Q: The target is a nuclear transport factor 2 family protein from the Terrabacteria group. Where does this antibody Fv sit on it?

Target: MVINDFVSAMQSKDHEALAACFAEECRLFDYCPSVVKRQNSFLFGRNAIEMYYHNKFMFGGFGMLDPRVVNERTVNFYADYNGTIIHALAQIENCTDGSCSLDDSLIRELVIRPA

Starting Fv: VH: QVQLQQSGADLVRPGASVKLSCTASGFSFLNQYIHWVKQRPEQGLEWIGRIVAILGRTKYAPKFQDKATLTADTSSNTAYLQLSSLTSEDTAVYYCGRGGDLSSWGQGTTLTVSS VL: DIVMTQSQKLMSTSVGDRVSITCKASQIVDHYLAWYQQKPGQSPKPLIYLASNRHTGVPDRFTGSGSGTDFTLTINNVQSDDLADYFCLQSKEVPYTFGAGTKLELK

Co-folded model of the target and the binder:
């Protein structure tokens, strides 16, 4: 399940592995930054996602703590913004195979929001 | 304005316990890492551990695992460092700090352990 | 534990000089390195976080550089107010560990 690959890449802070979870044409909407007084991010395409997470991991001190996969589309976690911790939910809205369960499933749309 | 106010200097006997305090103002204590650091002139700075209330978690350096206990009271915005079985090696200045890499520091508390 | 080595215990300089203070990690810490300034009787003052980001209020003559294991704090146009101890901290792995410090003094 691609949700497990997404979590693994987030845990290892591997921006390349994280981008590889997404279809080349994809969307990511991250609403968590506004909770820490930063602008939310709306990203289009695998390369934009790769650069976004490269910057967060390498320069932002970002990390995913205590992930709990709820189902093939949903994970609860705590977002660490360099020592400021917020509760967050990542939800896959769309995958290449529709079910998000196949071994080669890729994410087409992901929404991350404060819980 | 972000501030960490620590308890005043303390003089204690060997074998006793002491509880040092660190009160935060200007930020939410619930979702911040609070660290404790020991400073001695010849031993330098030593990280004791950290606590974050929203996760219900503490982490300790191995050498302090049986010496130190970190707690937090979110209602008073106060973190505590308890040191047990005090010896002359515990004589030091103790700092609290917040964030992923101690972006703010308290003023320090001088602890003297004297027989 | 990751050992942080500051090989220069004492550096003598003059006002207006450029000074480089080094910090070497025994293992890769990526960019999880911070720099602090401490004057006698005071708590440490944060200068640089995540290897190269200046903390708010820190003059731009202070720059952090490096990644992985080798890190440098550079002070351009040294001022008398810059006379202090400087030390690094790695925050990649628990336990967090500090360098032993570098004292900067005037000739």

A: The site spans the target's helical Met58 and Phe59, strand residues Leu65, Tyr78, Asp80, Thr84, Ile85 and His87, and loop residues Gly60, Gly61, Asp66, Asn82 and Gly83. Numbering is sequential along each chain. All structures and outcomes here are model predictions, plausible but untested by experiment.

Q: What does heavy-chain N31D + light-chain H31N do?

A: It ranks far lower than the start, our first reference, and yields no reliable pose. Heavy-chain Asn31 hydrogen-bonds to the target's Ile85 backbone, while light-chain His31 rests against target Met58 and Phe59. Aspartate loses the side-chain donor and asparagine lacks the ring, so either could be responsible.

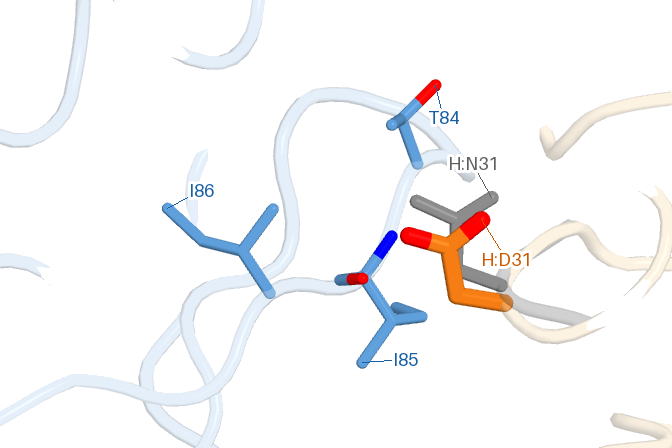
Heavy-chain N31D overlaid on the earlier pose near target Ile85, with the old side chain gray, the new one orange and target residues blue. Only one of the repeated predictions is pictured each time, with dashes for its possible hydrogen bonds; the text counts only contacts that most of the models share.

Q: And heavy-chain Y33F+G99F?

A: This is predicted to diminish binding sharply, leaving the pose uncertain. Phenylalanine cannot make Tyr33's hydrogen bond to target Asp80, and a ring replacing Gly99 may crowd target Asn82 and Gly83.

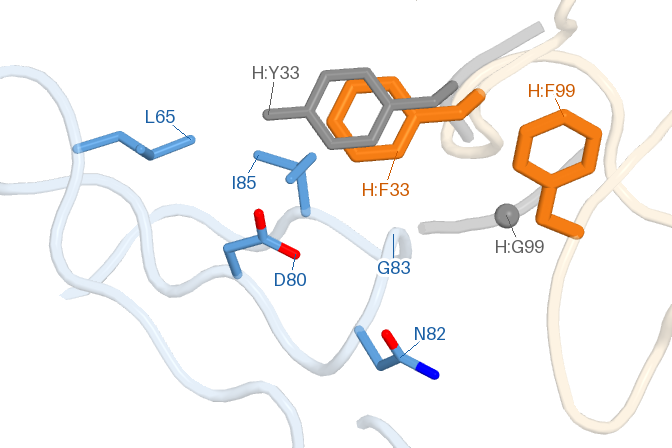
Heavy-chain Y33F+G99F overlaid on the earlier pose near target Asp80, Asn82 and Gly83.

Q: What about heavy-chain G100Q?

A: It ranks far lower, with no dependable pose. In CDR-H3, Gly100 forms a backbone-to-backbone hydrogen bond with target Asn82. That close approach may need glycine's small size or flexibility.

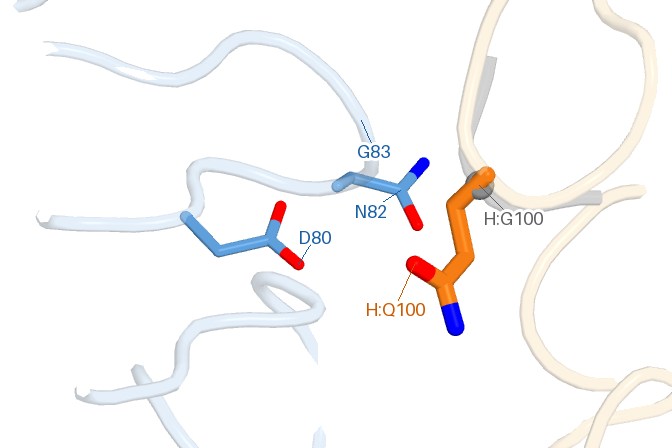
Heavy-chain G100Q near target Asp80, Asn82 and Gly83.

Q: How does heavy-chain Y33W+L55I fare?

A: It is expected to reduce affinity greatly, and its placement is unclear. Tyr33 lies against target Asp80, Gly83 and Ile85, and Leu55 against target Tyr78 and Ile85. A larger ring or different branching could spoil that fit.

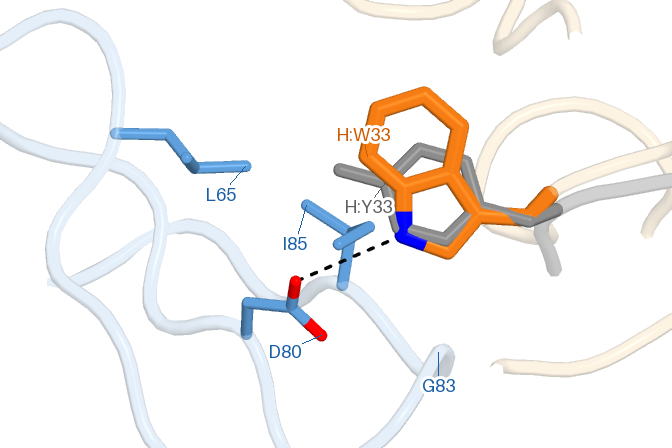
Heavy-chain Y33W near target Asp80, Gly83 and Ile85.

Q: And heavy-chain D101N + light-chain L50V?

A: The variant ranks far lower and has no trustworthy pose. Heavy-chain Asp101, which only grazes target Asn82, loses its charge. Light-chain Leu50 covers target Gly60 and Gly61, which shorter valine may not reach.

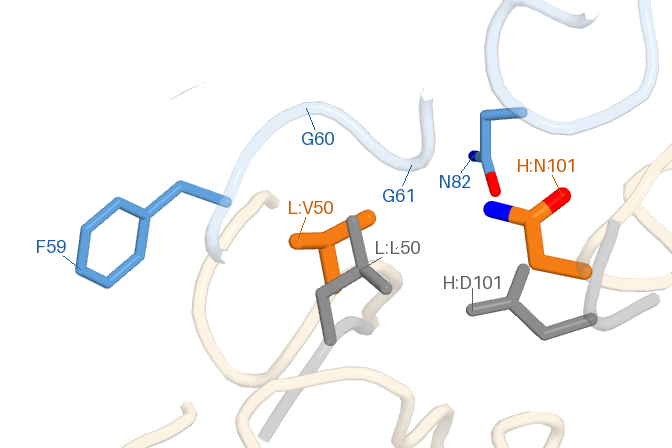
Light-chain L50V + heavy-chain D101N near target Gly60, Gly61 and Asn82.

Q: What happens with heavy-chain G100A + light-chain Y32V?

A: Binding is predicted to diminish greatly, with the pose unresolved. Light-chain Tyr32 touches target Gly61 and hydrogen-bonds to target Lys13 and the Phe57 backbone, bonds valine's side chain cannot make. Alanine may also disturb heavy-chain Gly100's approach to target Asn82.

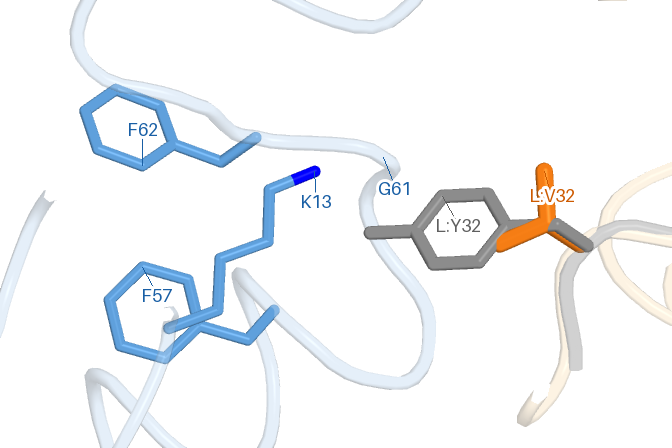
Light-chain Y32V overlaid on the earlier pose near target Lys13, Phe57 and Gly61.

Q: And heavy-chain A53S+R57T?

A: It ranks lower, without a reliable pose. Ala53 has no consistent target contact, but Arg57 forms a salt bridge with target Asp66. Short, neutral threonine cannot replace that, making it the likelier cause.

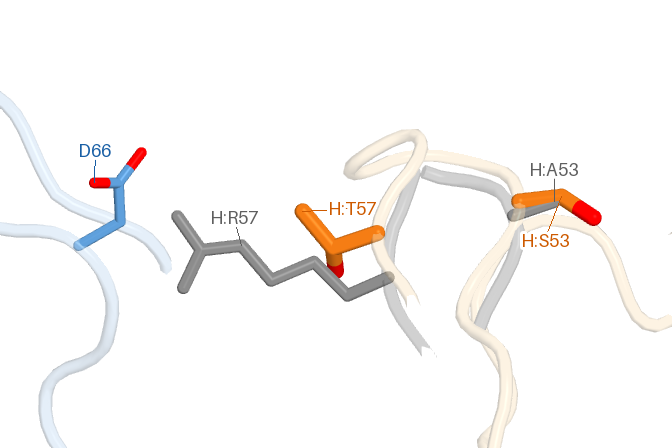
Heavy-chain R57T+A53S near target Asp66.

Q: What does heavy-chain F29I + light-chain Y32R do?

A: It is predicted to boost binding and becomes the reference. Light-chain Arg32, a long, flexible donor, trades tyrosine's contacts for a hydrogen bond to target Asn82. Heavy-chain position 29 has no lasting target contact either way, and heavy-chain Tyr33 loses its bond to target Asp80. The new bond may help, but neither swap is tested alone.

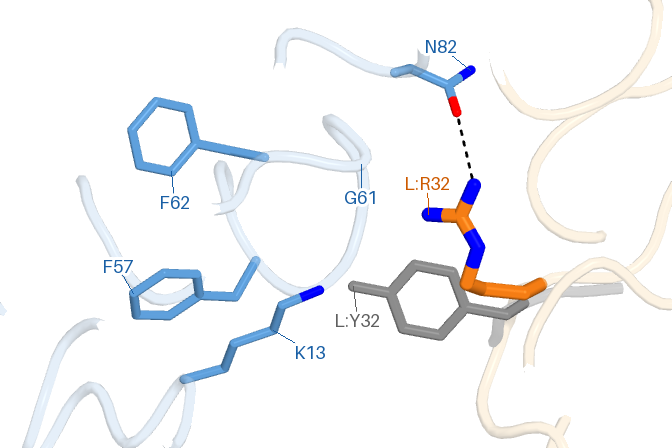
Light-chain Y32R near target Lys13, Phe57, Gly61 and Asn82.

Q: How about light-chain D30N+R32W?

A: This ranks lower. Trp32 lies against target Gly61 but gives up the hydrogen bond to target Asn82, suggesting that bond is worth more than ring packing here. Position 30 makes no regular contact before or after.

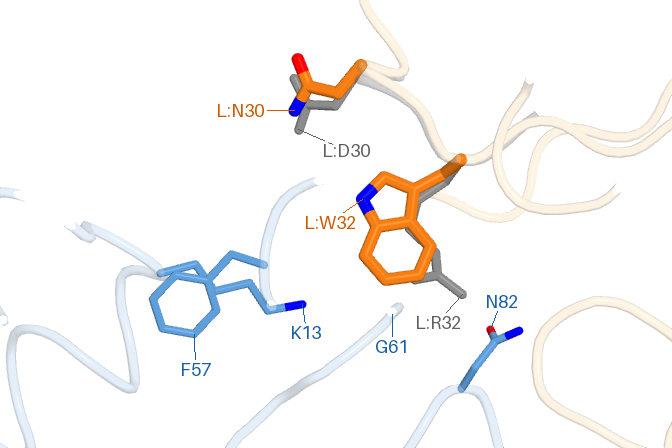
Light-chain R32W+D30N near target Gly61 and Asn82.

Q: And heavy-chain V52Q+D101E?

A: Affinity is expected to be much reduced, and no clear pose emerges. Val52 brushes target Ile85, as Asp101 does target Asn82. Both side chains lengthen, and polar glutamine may sit poorly beside hydrophobic Ile85.

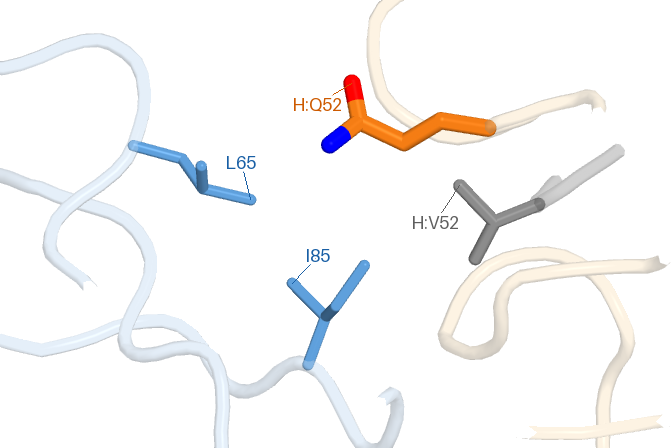
Heavy-chain V52Q near target Leu65 and Ile85.

Q: What about heavy-chain Q32V?

A: It is expected to enhance affinity and is carried into the reference. Gln32 both hydrogen-bonds to and packs against target Thr84, while valine keeps only the packing. A compact nonpolar group may suit threonine's methyl better than a flexible amide does.

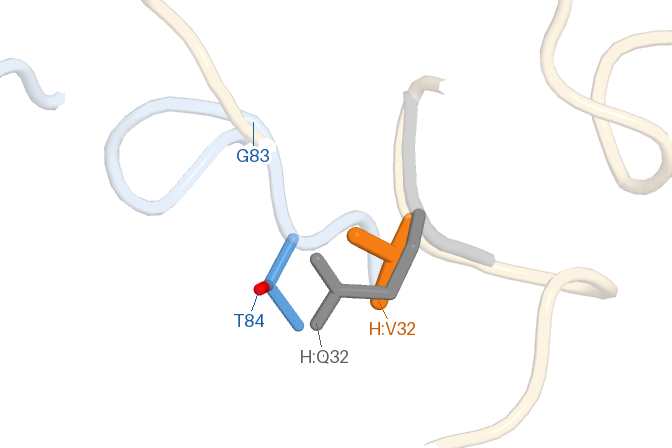
Heavy-chain Q32V near target Gly83 and Thr84.

Q: And heavy-chain I54S + light-chain R32Y?

A: It ranks far lower and adopts a different pose. Heavy-chain Ile54 packs against target Tyr78 and Ile85, whereas serine just skims target Lys13 and Leu65. Light-chain Tyr32 bonds to the target's His87 backbone instead of Asn82. Since the starting pose accommodates that tyrosine, losing the hydrophobic isoleucine more likely explains the shift.

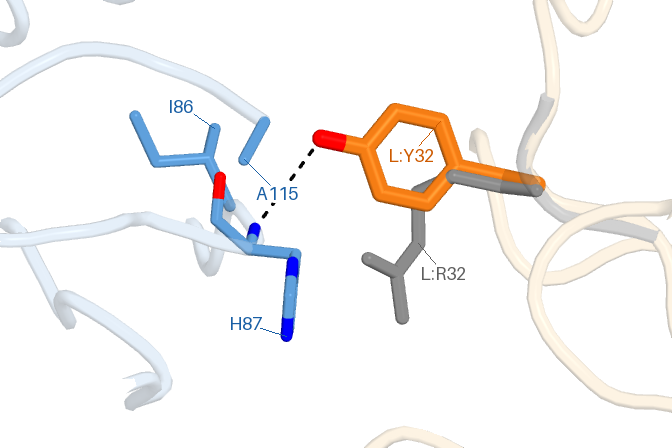
Light-chain R32Y near target Ile86 and His87, with the old binder overlaid on the new pose.

Q: How does heavy-chain R57K + light-chain N53G fare?

A: It ranks about level, so the reference stands. Heavy-chain Lys57 preserves the salt bridge to target Asp66, suggesting either positive residue serves. Light-chain Gly53 gives up only a marginal contact with target Phe59.

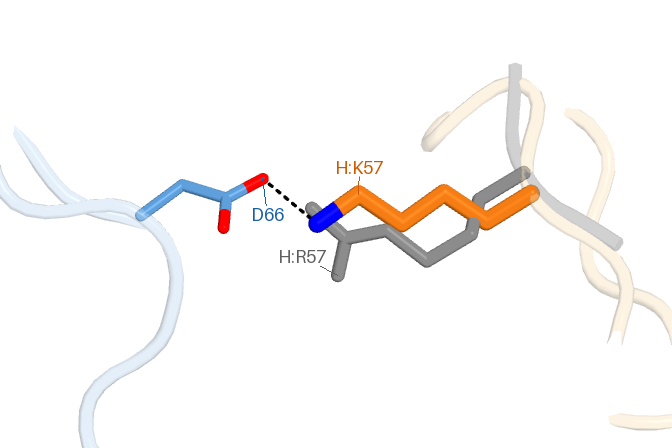
Heavy-chain R57K near target Asp66.

Q: And heavy-chain Y33F+R98K?

A: The pair is predicted to diminish binding. Phe33 retains the backbone bond to target Gly83 and the packing on Gly83 and Ile85, while Lys98 loses arginine's faint touch on target Thr84. These small differences do not clearly explain the drop.

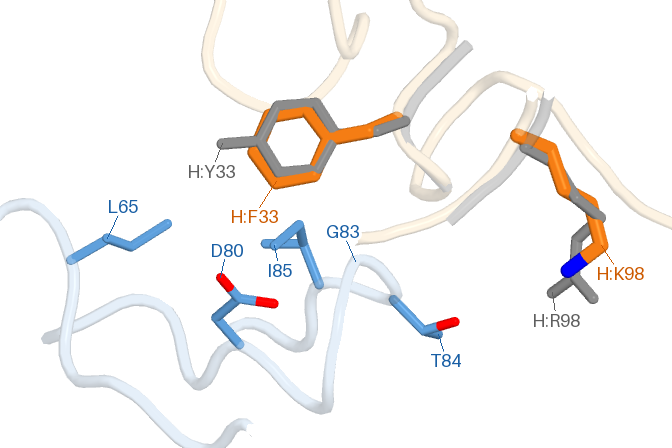
Heavy-chain Y33F+R98K near target Gly83, Thr84 and Ile85.

Q: What does heavy-chain D101E do alone?

A: Predicted binding is essentially unchanged, and the swap is not kept. Glutamate grazes target Asn82 just as aspartate does. This points to V52Q as the problem in the earlier pairing, although the reference has since changed.

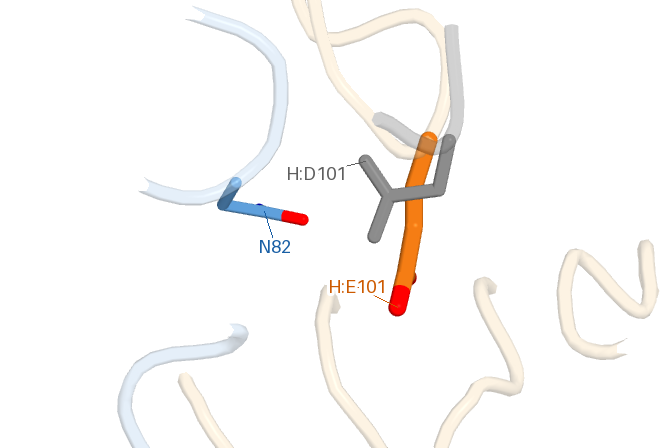
Heavy-chain D101E near target Asn82.

Q: And heavy-chain L30Y+S103D?

A: It ranks higher and becomes the reference. Neither position, in CDR-H1 and CDR-H3 respectively, contacts the target consistently before or after, so the contacts leave the gain unexplained.

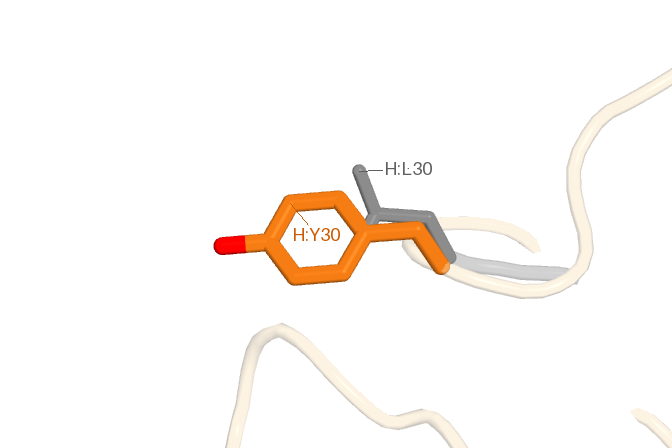
Heavy-chain L30Y, with no target residue close enough to draw.

Q: Which design is best overall?

A: That variant, combining heavy-chain F29I+L30Y+Q32V+S103D with light-chain Y32R. It ranks far higher than the start, with a confidently predicted interface.

Final Fv: VH: QVQLQQSGADLVRPGASVKLSCTASGFSIYNVYIHWVKQRPEQGLEWIGRIVAILGRTKYAPKFQDKATLTADTSSNTAYLQLSSLTSEDTAVYYCGRGGDLDSWGQGTTLTVSS VL: DIVMTQSQKLMSTSVGDRVSITCKASQIVDHRLAWYQQKPGQSPKPLIYLASNRHTGVPDRFTGSGSGTDFTLTINNVQSDDLADYFCLQSKEVPYTFGAGTKLELK

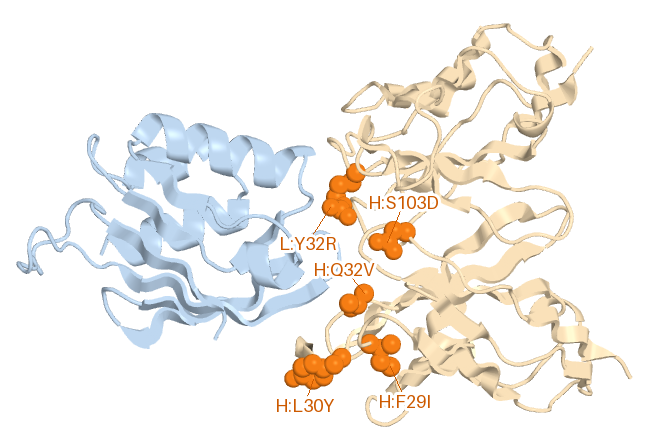
The final complex, with the target pale blue, the binder pale orange and side chains that differ from the start as orange spheres.

Q: What does this target want from a binder?

A: The predictions favor backbone hydrogen bonds from heavy-chain Asn31, Tyr33 and Gly100 to target Ile85, Gly83 and Asn82, respectively. Beside these, they favor nonpolar packing: heavy-chain Val32 on target Thr84, and heavy-chain Ile54 and Leu55 on target Tyr78 and Ile85. Heavy-chain position 57 suits arginine or lysine opposite target Asp66. Light-chain Arg32 supplies a donor to target Asn82, while light-chain His31 covers target Met58 and Phe59, also bonding to the Met58 backbone, and light-chain Leu50 covers target Gly60 and Gly61.

The clearest swap to avoid is glutamine at heavy-chain Gly100. On weaker evidence from paired swaps, the predictions also disfavor bulk at heavy-chain 99, polar residues at heavy-chain 52 and 54, losing the charge at heavy-chain 57, and replacing heavy-chain Tyr33 or light-chain Arg32.